# Supplementary Note: A Minibinder Against an Actinomycetota Single-Stranded DNA-Binding Protein

The target is a single-stranded DNA-binding protein from Actinomycetota, possibly one domain of it.

Target sequence: MAATKNAVKKSEQLEEEVDYSLNDLLLRGRVSAPATTKELPSGDKVVEFRLIVTRAEREGVDTLDIAAWSAKIRKVALTLEGDEWIEVSGSIHRRFWQSPTGVASRWQIEAAEIVRL

Starting design: NLSIEELEELIEEYNDKTAYYDYEGDHKNSEYYDALSVAASAELERKLYSPEELAAHVAAYDSGLGPPANQ

Computed backbone of the complex, before any changes:
Amino acid sequence: MAATKNAVKKSEQLEEEVDYSLNDLLLRGRVSAPATTKELPSGDKVVEFRLIVTRAEREGVDTLDIAAWSAKIRKVALTLEGDEWIEVSGSIHRRFWQSPTGVASRWQIEAAEIVRL
Amino acid sequence: NLSIEELEELIEEYNDKTAYYDYEGDHKNSEYYDALSVAASAELERKLYSPEELAAHVAAYDSGLGPPANQ
């Protein structure tokens, strides 16, 4: 009885999972070009632009796709000019969409905050 | 017909070229390589997912089930 109960409790504890997920990032870079607005079939609006970030230990730059979904952040994003330096905090997500060549995917950063530097 | 690995390499190459031309302010070439990257991505996704799975992923994003809307 006690051994069986202990085995069941141990097994149940071994099957318990803790979600250690974290998706939080911070970027500084310059805006590549003015942002564009897209309206989804749902009626939701998103404002998109690209951020240019230099590579610390490799040649070249990373050009990262940034999306602003909330009205607050969309408003800021629409005021950004090319070559402007900003800091973006947020999360990274894989976006799927229908393109002329089929369903494509790309990693896209969702901006939670945008700060002009 | 390219393998998954070959497609992944092409996507990286096209993304690097997109970034290079964005940095140089050459938006025509940047858009050209971005379109090639998108096409390679579409071929890769067809190898990884069924049409039904792809439709579901697109619907989730388009319905606003992706990134939160209340920021």

Every structure and every effect on binding below is computed by a structure prediction model, so all of them are best read as reasonable guesses, not laboratory findings.

## Helices 2 and 3 against target R94 to S105

The first variant carries E45L/R46H/Y61F. In the starting design, the first incumbent, binder E45 on helix 2 forms a salt bridge with target R94, packs on A104 and S105, and hydrogen-bonds to S105. Its neighbour R46 hydrogen-bonds to the backbone of target T101. Y61, on helix 3, packs on target L40, W69 and R95 and hydrogen-bonds to Q108. The modelled interface deteriorates, and the starting design remains the incumbent. L45 packs on target F96, V103, A104 and S105 but cannot pair with R94; H46 bonds to the backbone of V103, and F61 keeps only R95. Lost polar partners probably matter, though the three replacements cannot be separated.

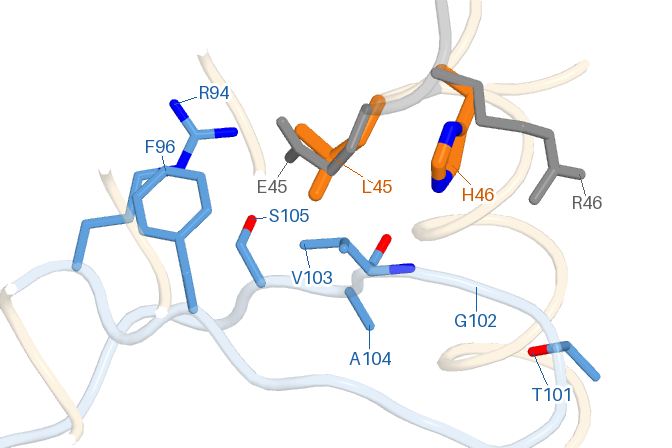
Binder E45L and R46H, old side chains gray and new ones orange, near target R94, F96 and T101 to S105 in blue. These views use one predicted model apiece and draw its polar contacts as dashes; the description keeps to bonds found in a majority of the models.

The next variant is A39Q/L54A. Binder A39, on helix 2, packs on target T101, while L54, on helix 3, packs on F96 and V103. With these replacements the modelled interface deteriorates again, so the incumbent stands. Q39 only grazes T101, and A54 keeps V103 but loses F96. The smaller alanine plausibly leaves the aromatic ring less well covered, but A39Q may contribute too.

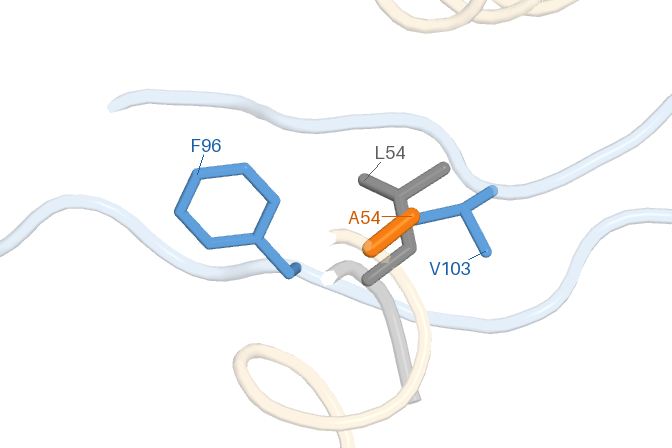
Binder L54A beside target F96 and V103.

D22E/L54Q/Y61R follows. Binder D22, on helix 1, forms a salt bridge with target R50; L54 and Y61 hold the helix 3 contacts already described. This variant's modelled interface is also worse, and nothing is carried forward. E22 keeps its bridge to R50 and adds packing on target A33. Q54 retains only V103, and R61 has no lasting contact. A positive side chain near target R95 is a poor stand-in for an aromatic one, which may explain part of the loss.

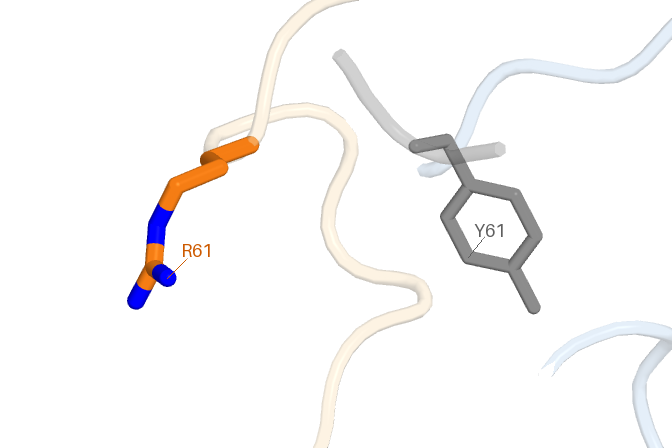
Binder Y61R, with the old binder laid onto the new pose; no target residue lies close enough to be drawn.

## Helix 2 over target T101 and G102, and helix 1 over V61

D34P/A42L/Q71D changes two helix 2 residues and one in the C-terminal loop. Binder D34 forms salt bridges with target R50 and R106, A42 packs against T101 and G102, and Q71 makes no lasting contact. The modelled interface deteriorates severely; the incumbent is kept. The model no longer places the binder with confidence, so no new contacts can be read. Proline's poor fit within a helix and leucine's extra bulk at a close contact are both plausible causes.

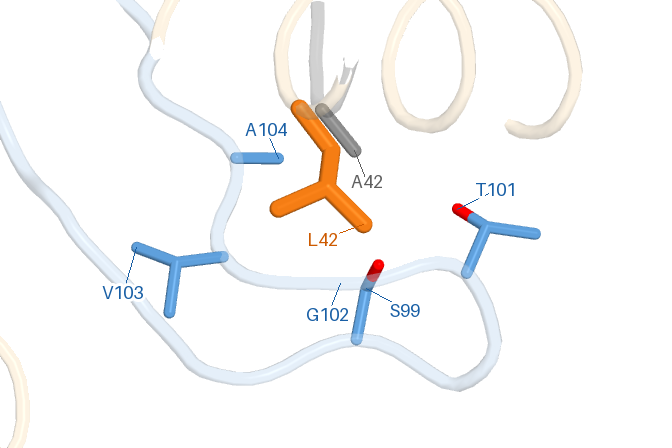
Binder A42L, laid onto the earlier design's pose, near target S99 and T101 to A104.

In A19G/E45D/S63Q, the first replacement is on helix 1, where binder A19 packs on target V61. E45 holds R94, A104 and S105 as before, and S63, on helix 3, lies loosely near target S42 and D44. The modelled interface deteriorates, leaving the incumbent unchanged. G19 only skims V61 and T63. D45 preserves the salt bridge to R94 and the hydrogen bond to S105 but loses the packing, as might be expected of a shorter acid. Q63 finds no stable partner.

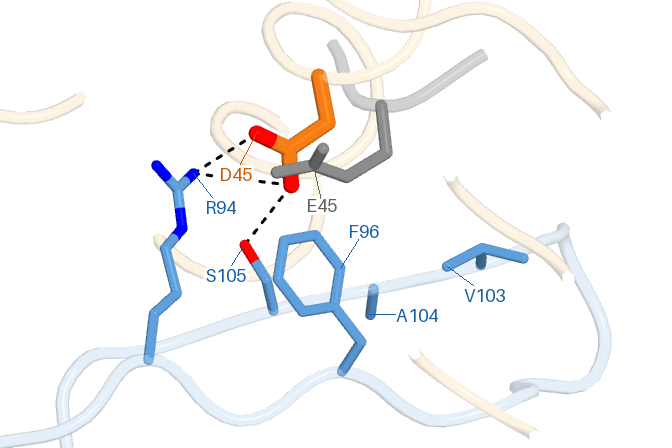
Binder E45D near target R94, F96, V103, A104 and S105.

The variant A19S/R46E/D62H returns to A19 and R46 and adds D62, a helix 3 residue that packs on target P41. Here the modelled interface holds about level, which is not enough to displace the incumbent. S19 still packs on V61 and adds hydrogen bonds to T63, while E46 and H62 touch nothing steadily. The binder also shifts: S30 and E31 gain contacts with target R50, but L54 loses F96. These gains and losses may roughly cancel.

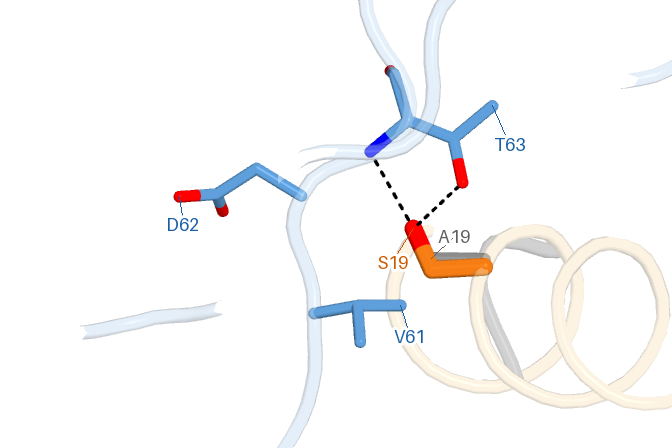
Binder A19S near target V61, D62 and T63.

N15D/D22A/A42H combines two helix 1 replacements with one on helix 2. Binder N15 grazes target R106, D22 bridges to R50, and A42 packs on T101 and G102. The modelled interface deteriorates greatly, and the incumbent is retained. Confidence in the binder's placement is lost, so the contacts cannot be compared. Losing the charge at position 22 and adding bulk at 42 are both credible reasons.

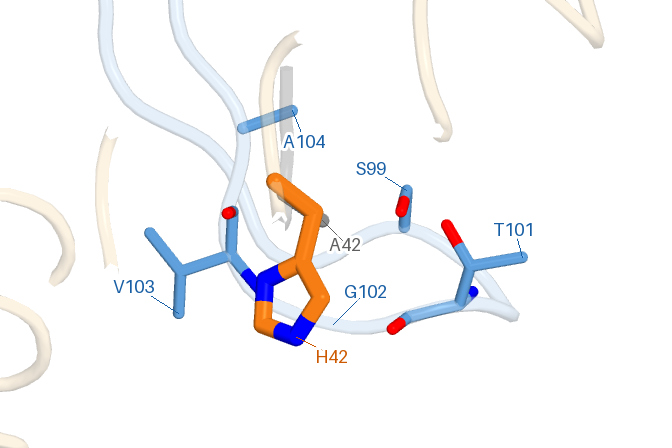
Binder A42H near target S99 and T101 to A104.

## The edge of helix 2 and target R94

E13Y/R46K/L65E involves two residues with no steady target contact, E13 on helix 1 and L65 in the C-terminal loop, together with R46, which hydrogen-bonds to the backbone of target T101. The modelled interface improves, and this variant becomes the incumbent. None of the three new side chains touches the target steadily. Elsewhere, binder D22 gains packing on target S32 and I52, and H27 hydrogen-bonds to the backbone of S32, while A42 loses T101. The contacts do not show how the replacements bring this about.

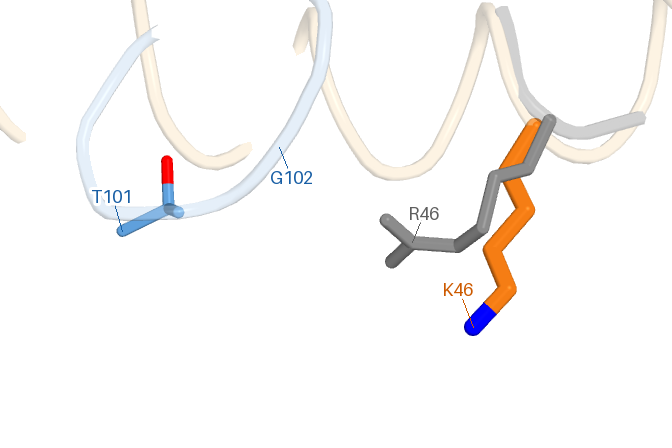
Binder R46K near target T101 and G102.

Built on that design, E31R/E45K/Q71R places three positive side chains. Binder E31, on helix 2, forms a salt bridge with target R50, E45 pairs with R94, and Q71 brushes W69. The modelled interface deteriorates greatly; the incumbent stays. R31 and R71 have no steady contact. K45 still packs on F96, V103, A104 and S105 and bonds to S105, but its charge now matches that of R94. Repulsion between like charges is a likely contributor at both acidic positions.

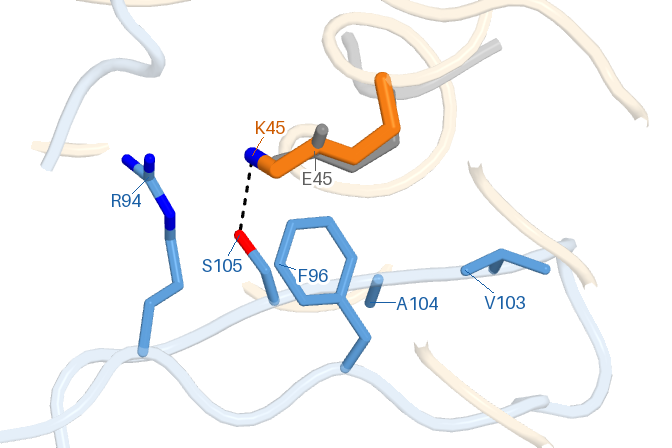
Binder E45K near target R94, F96, V103, A104 and S105.

E45P/P67K pairs the same helix 2 position with P67, a loop residue that packs on target W69. Once more the modelled interface deteriorates by a wide margin, and the incumbent survives. P45 barely reaches V103 and S105 and has no charge for R94; K67 finds no stable contact. Proline also fits poorly inside a helix, so E45P is a plausible main cause, though P67K is not excluded.

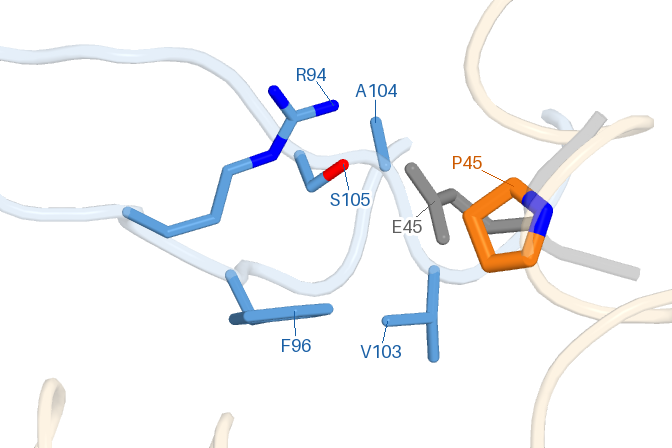
Binder E45P near target R94, F96, V103, A104 and S105.

With A19G/Y23F/E45N, two of the replacements fall on helix 1. Binder A19 packs on target V61 and T63, Y23 packs on V61 and makes a backbone hydrogen bond to R30, and E45 keeps its usual contacts. The modelled interface deteriorates, so the incumbent is unchanged. G19 only grazes its former partners, F23 moves to I52, and N45 hydrogen-bonds to S105 and the backbone of V103. Asparagine is polar but uncharged, so the salt bridge to R94 is gone, one likely factor among several.

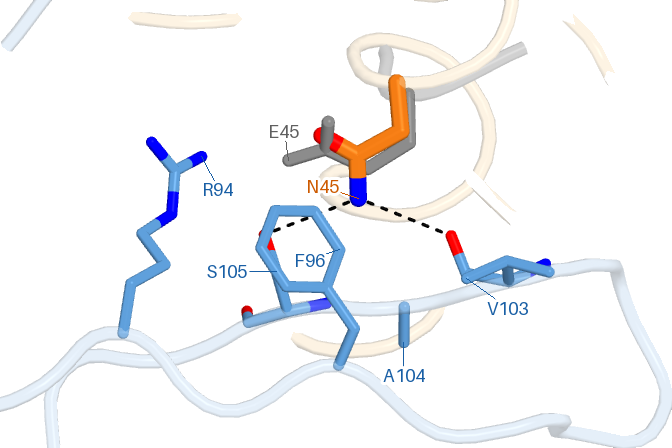
Binder E45N near target R94, F96, V103, A104 and S105.

## The hydrophobic contacts around target F96 and W97

A42F/N70W introduces two aromatic side chains. Binder A42 packs on target G102, and N70, in the C-terminal loop, lightly touches H93. The modelled interface deteriorates sharply and the incumbent remains. The model offers no trustworthy placement to read contacts from. Phenylalanine is much larger than alanine, so crowding beside G102 is a reasonable inference, with N70W a second possibility.

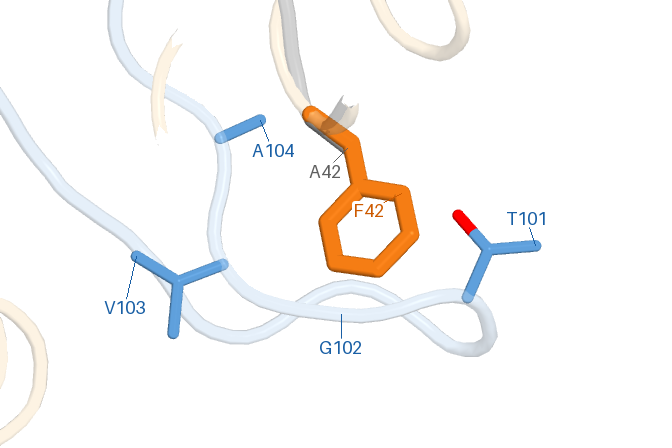
Binder A42F near target T101 to A104.

S30Y/V38Q/L54R spans helices 2 and 3. Binder S30 hydrogen-bonds to target R50, V38 packs on W97, and L54 packs on F96 and V103. The modelled interface deteriorates greatly, and the incumbent is kept. The binder's predicted position becomes unreliable. Two greasy side chains facing target hydrophobic residues have become polar or charged, which probably costs packing, but S30Y may share the blame.

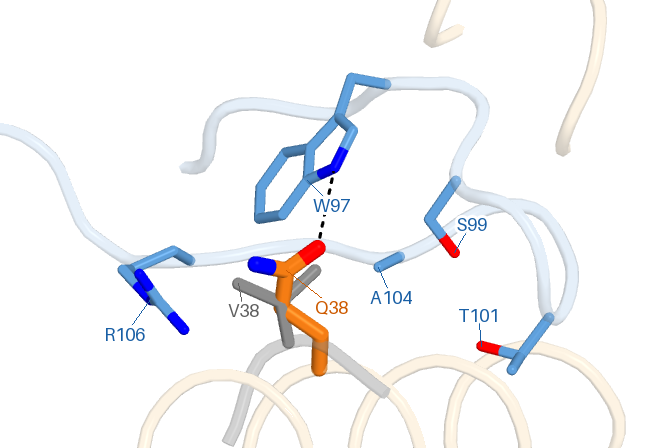
Binder V38Q near target W97, S99, T101, A104 and R106.

Y23R/S30I/Y49N alters binder Y23, which contacts target R30 and V61; S30, which bonds to R50; and Y49, a loop residue packed on F96. The modelled interface is far worse, and the incumbent holds. No dependable placement emerges. R23 would bring positive charge towards target R30, and N49 gives up an aromatic ring; either could contribute.

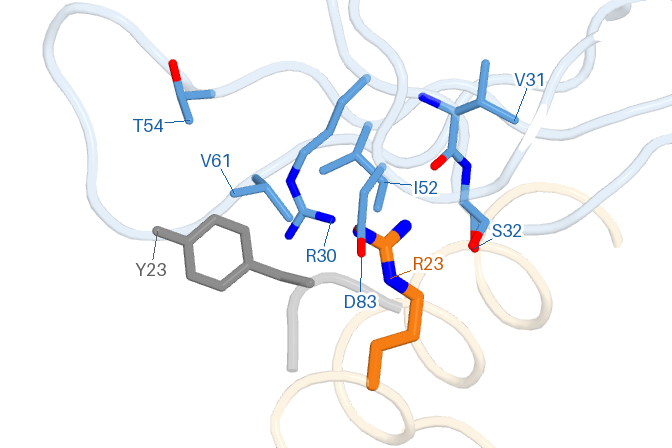
Binder Y23R, laid onto the earlier design's pose, near target R30, V31, S32, I52, T54, V61 and D83.

## Helix 1 and target R50, with the far end of helix 3

Y20H/E31K joins a helix 1 residue without steady target contact to E31, which forms a salt bridge with target R50. The modelled interface deteriorates, and the incumbent is not replaced. H20 remains without a partner, K31 makes no lasting contact, and binder S30 also loses its bond to R50. Since Y20 does not touch the target, the likelier cause is the exchange of an acid for a base near an arginine.

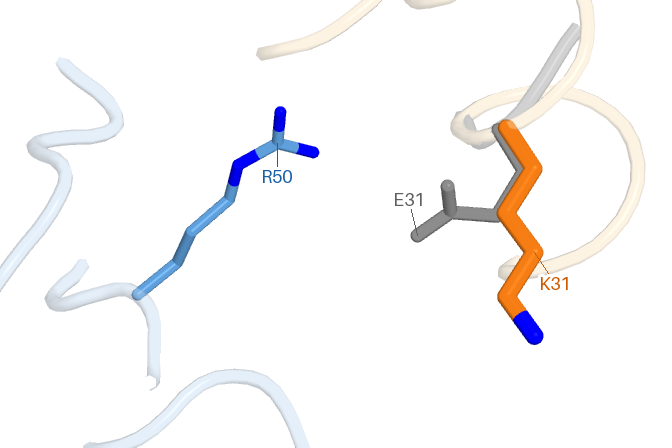
Binder E31K near target R50.

In A19M/D22I/P67K, binder A19 packs on target V61 and T63. D22 forms a salt bridge with R50, hydrogen-bonds to S32 and T63, and packs on S32, I52 and T63. P67 packs on W69. The modelled interface deteriorates greatly; the incumbent stays. M19 packs on V61, D62 and T63, and I22 on R50, I52 and T63, while K67 gains a salt bridge with target D44. Despite this added packing, I22 cannot replace the charge and hydrogen bonds of D22, a probable part of the loss.

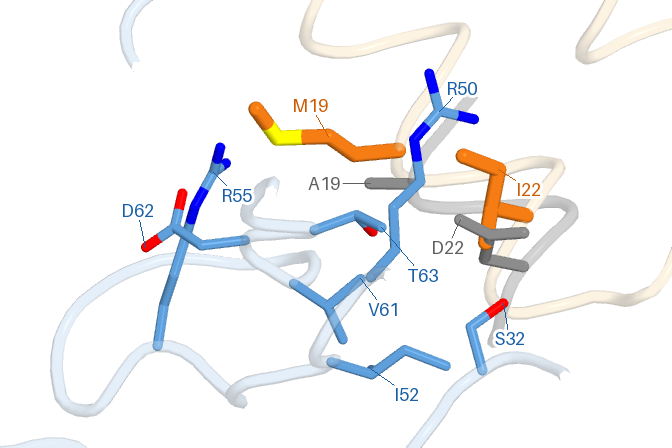
Binder D22I and A19M near target S32, R50, I52, R55, V61, D62 and T63.

Y49E/V58R/Q71L places two charged side chains near target F96. Binder Y49 packs on F96; V58, on helix 3, packs on F96, W97 and V103; and Q71 skims W69. The modelled interface deteriorates greatly, and the incumbent is retained. The binder has no reliable predicted placement. Charge set against a hydrophobic surface is a likely reason, though Y49E and V58R cannot be told apart.

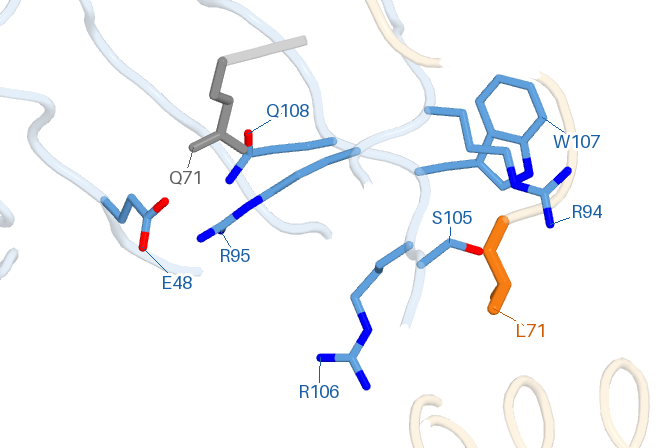
Binder Q71L, laid onto the earlier design's pose, near target E48, R94, R95 and S105 to Q108.

T18I/K46R pairs helix 1 with helix 2. Binder T18 lies loosely near target R50 and T63, and K46 has no steady contact. The modelled interface improves, making this variant the new incumbent. I18 packs on R50, and R46 regains the hydrogen bond to the backbone of T101 seen in the starting design. Both contacts may help; their shares are unknown.

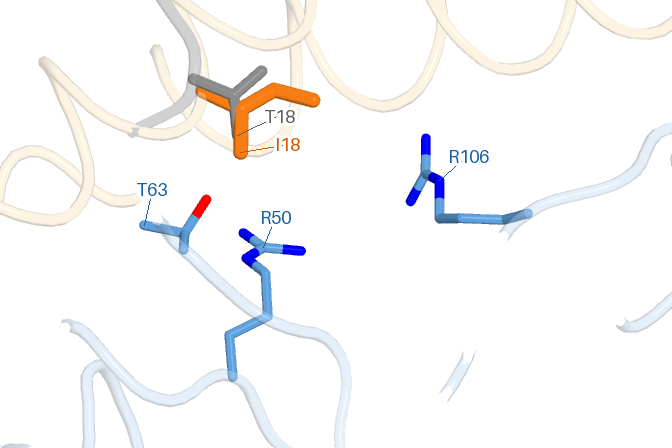
Binder T18I near target R50, T63 and R106.

N15D/H57Y/D62N touches helices 1 and 3. Binder N15 grazes target R106, H57 packs on F96, and D62 packs on P41. The modelled interface stays about level, so the incumbent is not displaced. D15 and Y57 keep the old contacts, and N62 adds a backbone hydrogen bond to S42, but binder Y61 loses its bond to Q108. That exchange may leave little net change.

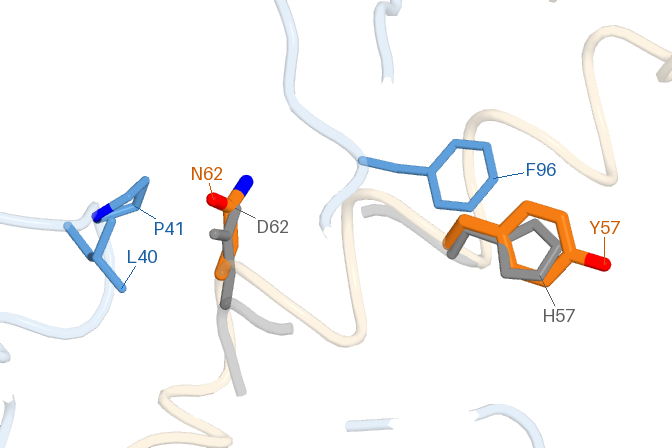
Binder D62N and H57Y near target L40, P41 and F96.

The overall best design is therefore the T18I/K46R variant, which differs from the starting design by E13Y, T18I and L65E.

Final design: NLSIEELEELIEYYNDKIAYYDYEGDHKNSEYYDALSVAASAELERKLYSPEELAAHVAAYDSGEGPPANQ

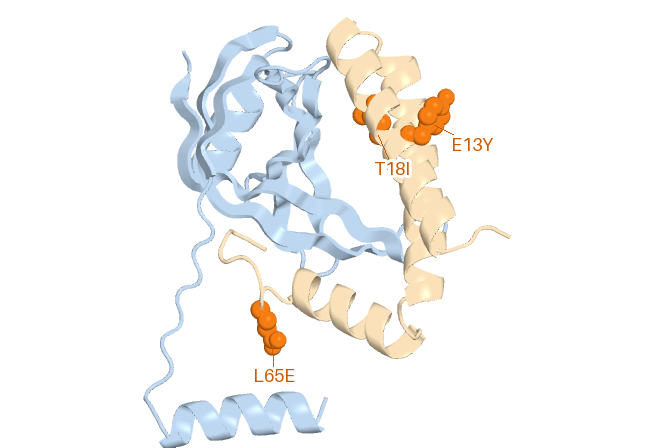
The whole final complex, target pale blue and binder pale orange, with side chains that differ from the start as orange spheres.

## What this target wants from a binder

The predictions favor acids opposite the target's arginines. E45 facing R94 is the best-tested case: leucine, aspartate, lysine, proline and asparagine all appear in variants that deteriorate, so both its charge and its length seem useful. Around target R50, they favor keeping D22 and avoiding lysine or arginine at E31. D34 bridges to R50 and R106, but only proline is tried there.

Target F96, W97 and V103 call for hydrophobic or aromatic side chains. L54 fares poorly as alanine, glutamine or arginine, and V38, Y49 and V58 fare poorly when made polar or charged, always alongside other replacements. Y61 appears to need both its ring and its hydroxyl, since neither phenylalanine nor arginine keeps its contacts with W69 and Q108.

Beside target T101 and G102, position 42 should stay small: leucine, histidine and phenylalanine all coincide with an unreliable placement. At position 19, serine is tolerated, while variants with glycine or methionine do worse. Positions 46 and 62 look more forgiving.

Most of these variants combine several replacements, so the lessons are firmest where different combinations agree, as at E45, A42 and L54. The gain that came with E13Y, R46K and L65E remains unexplained by direct contacts.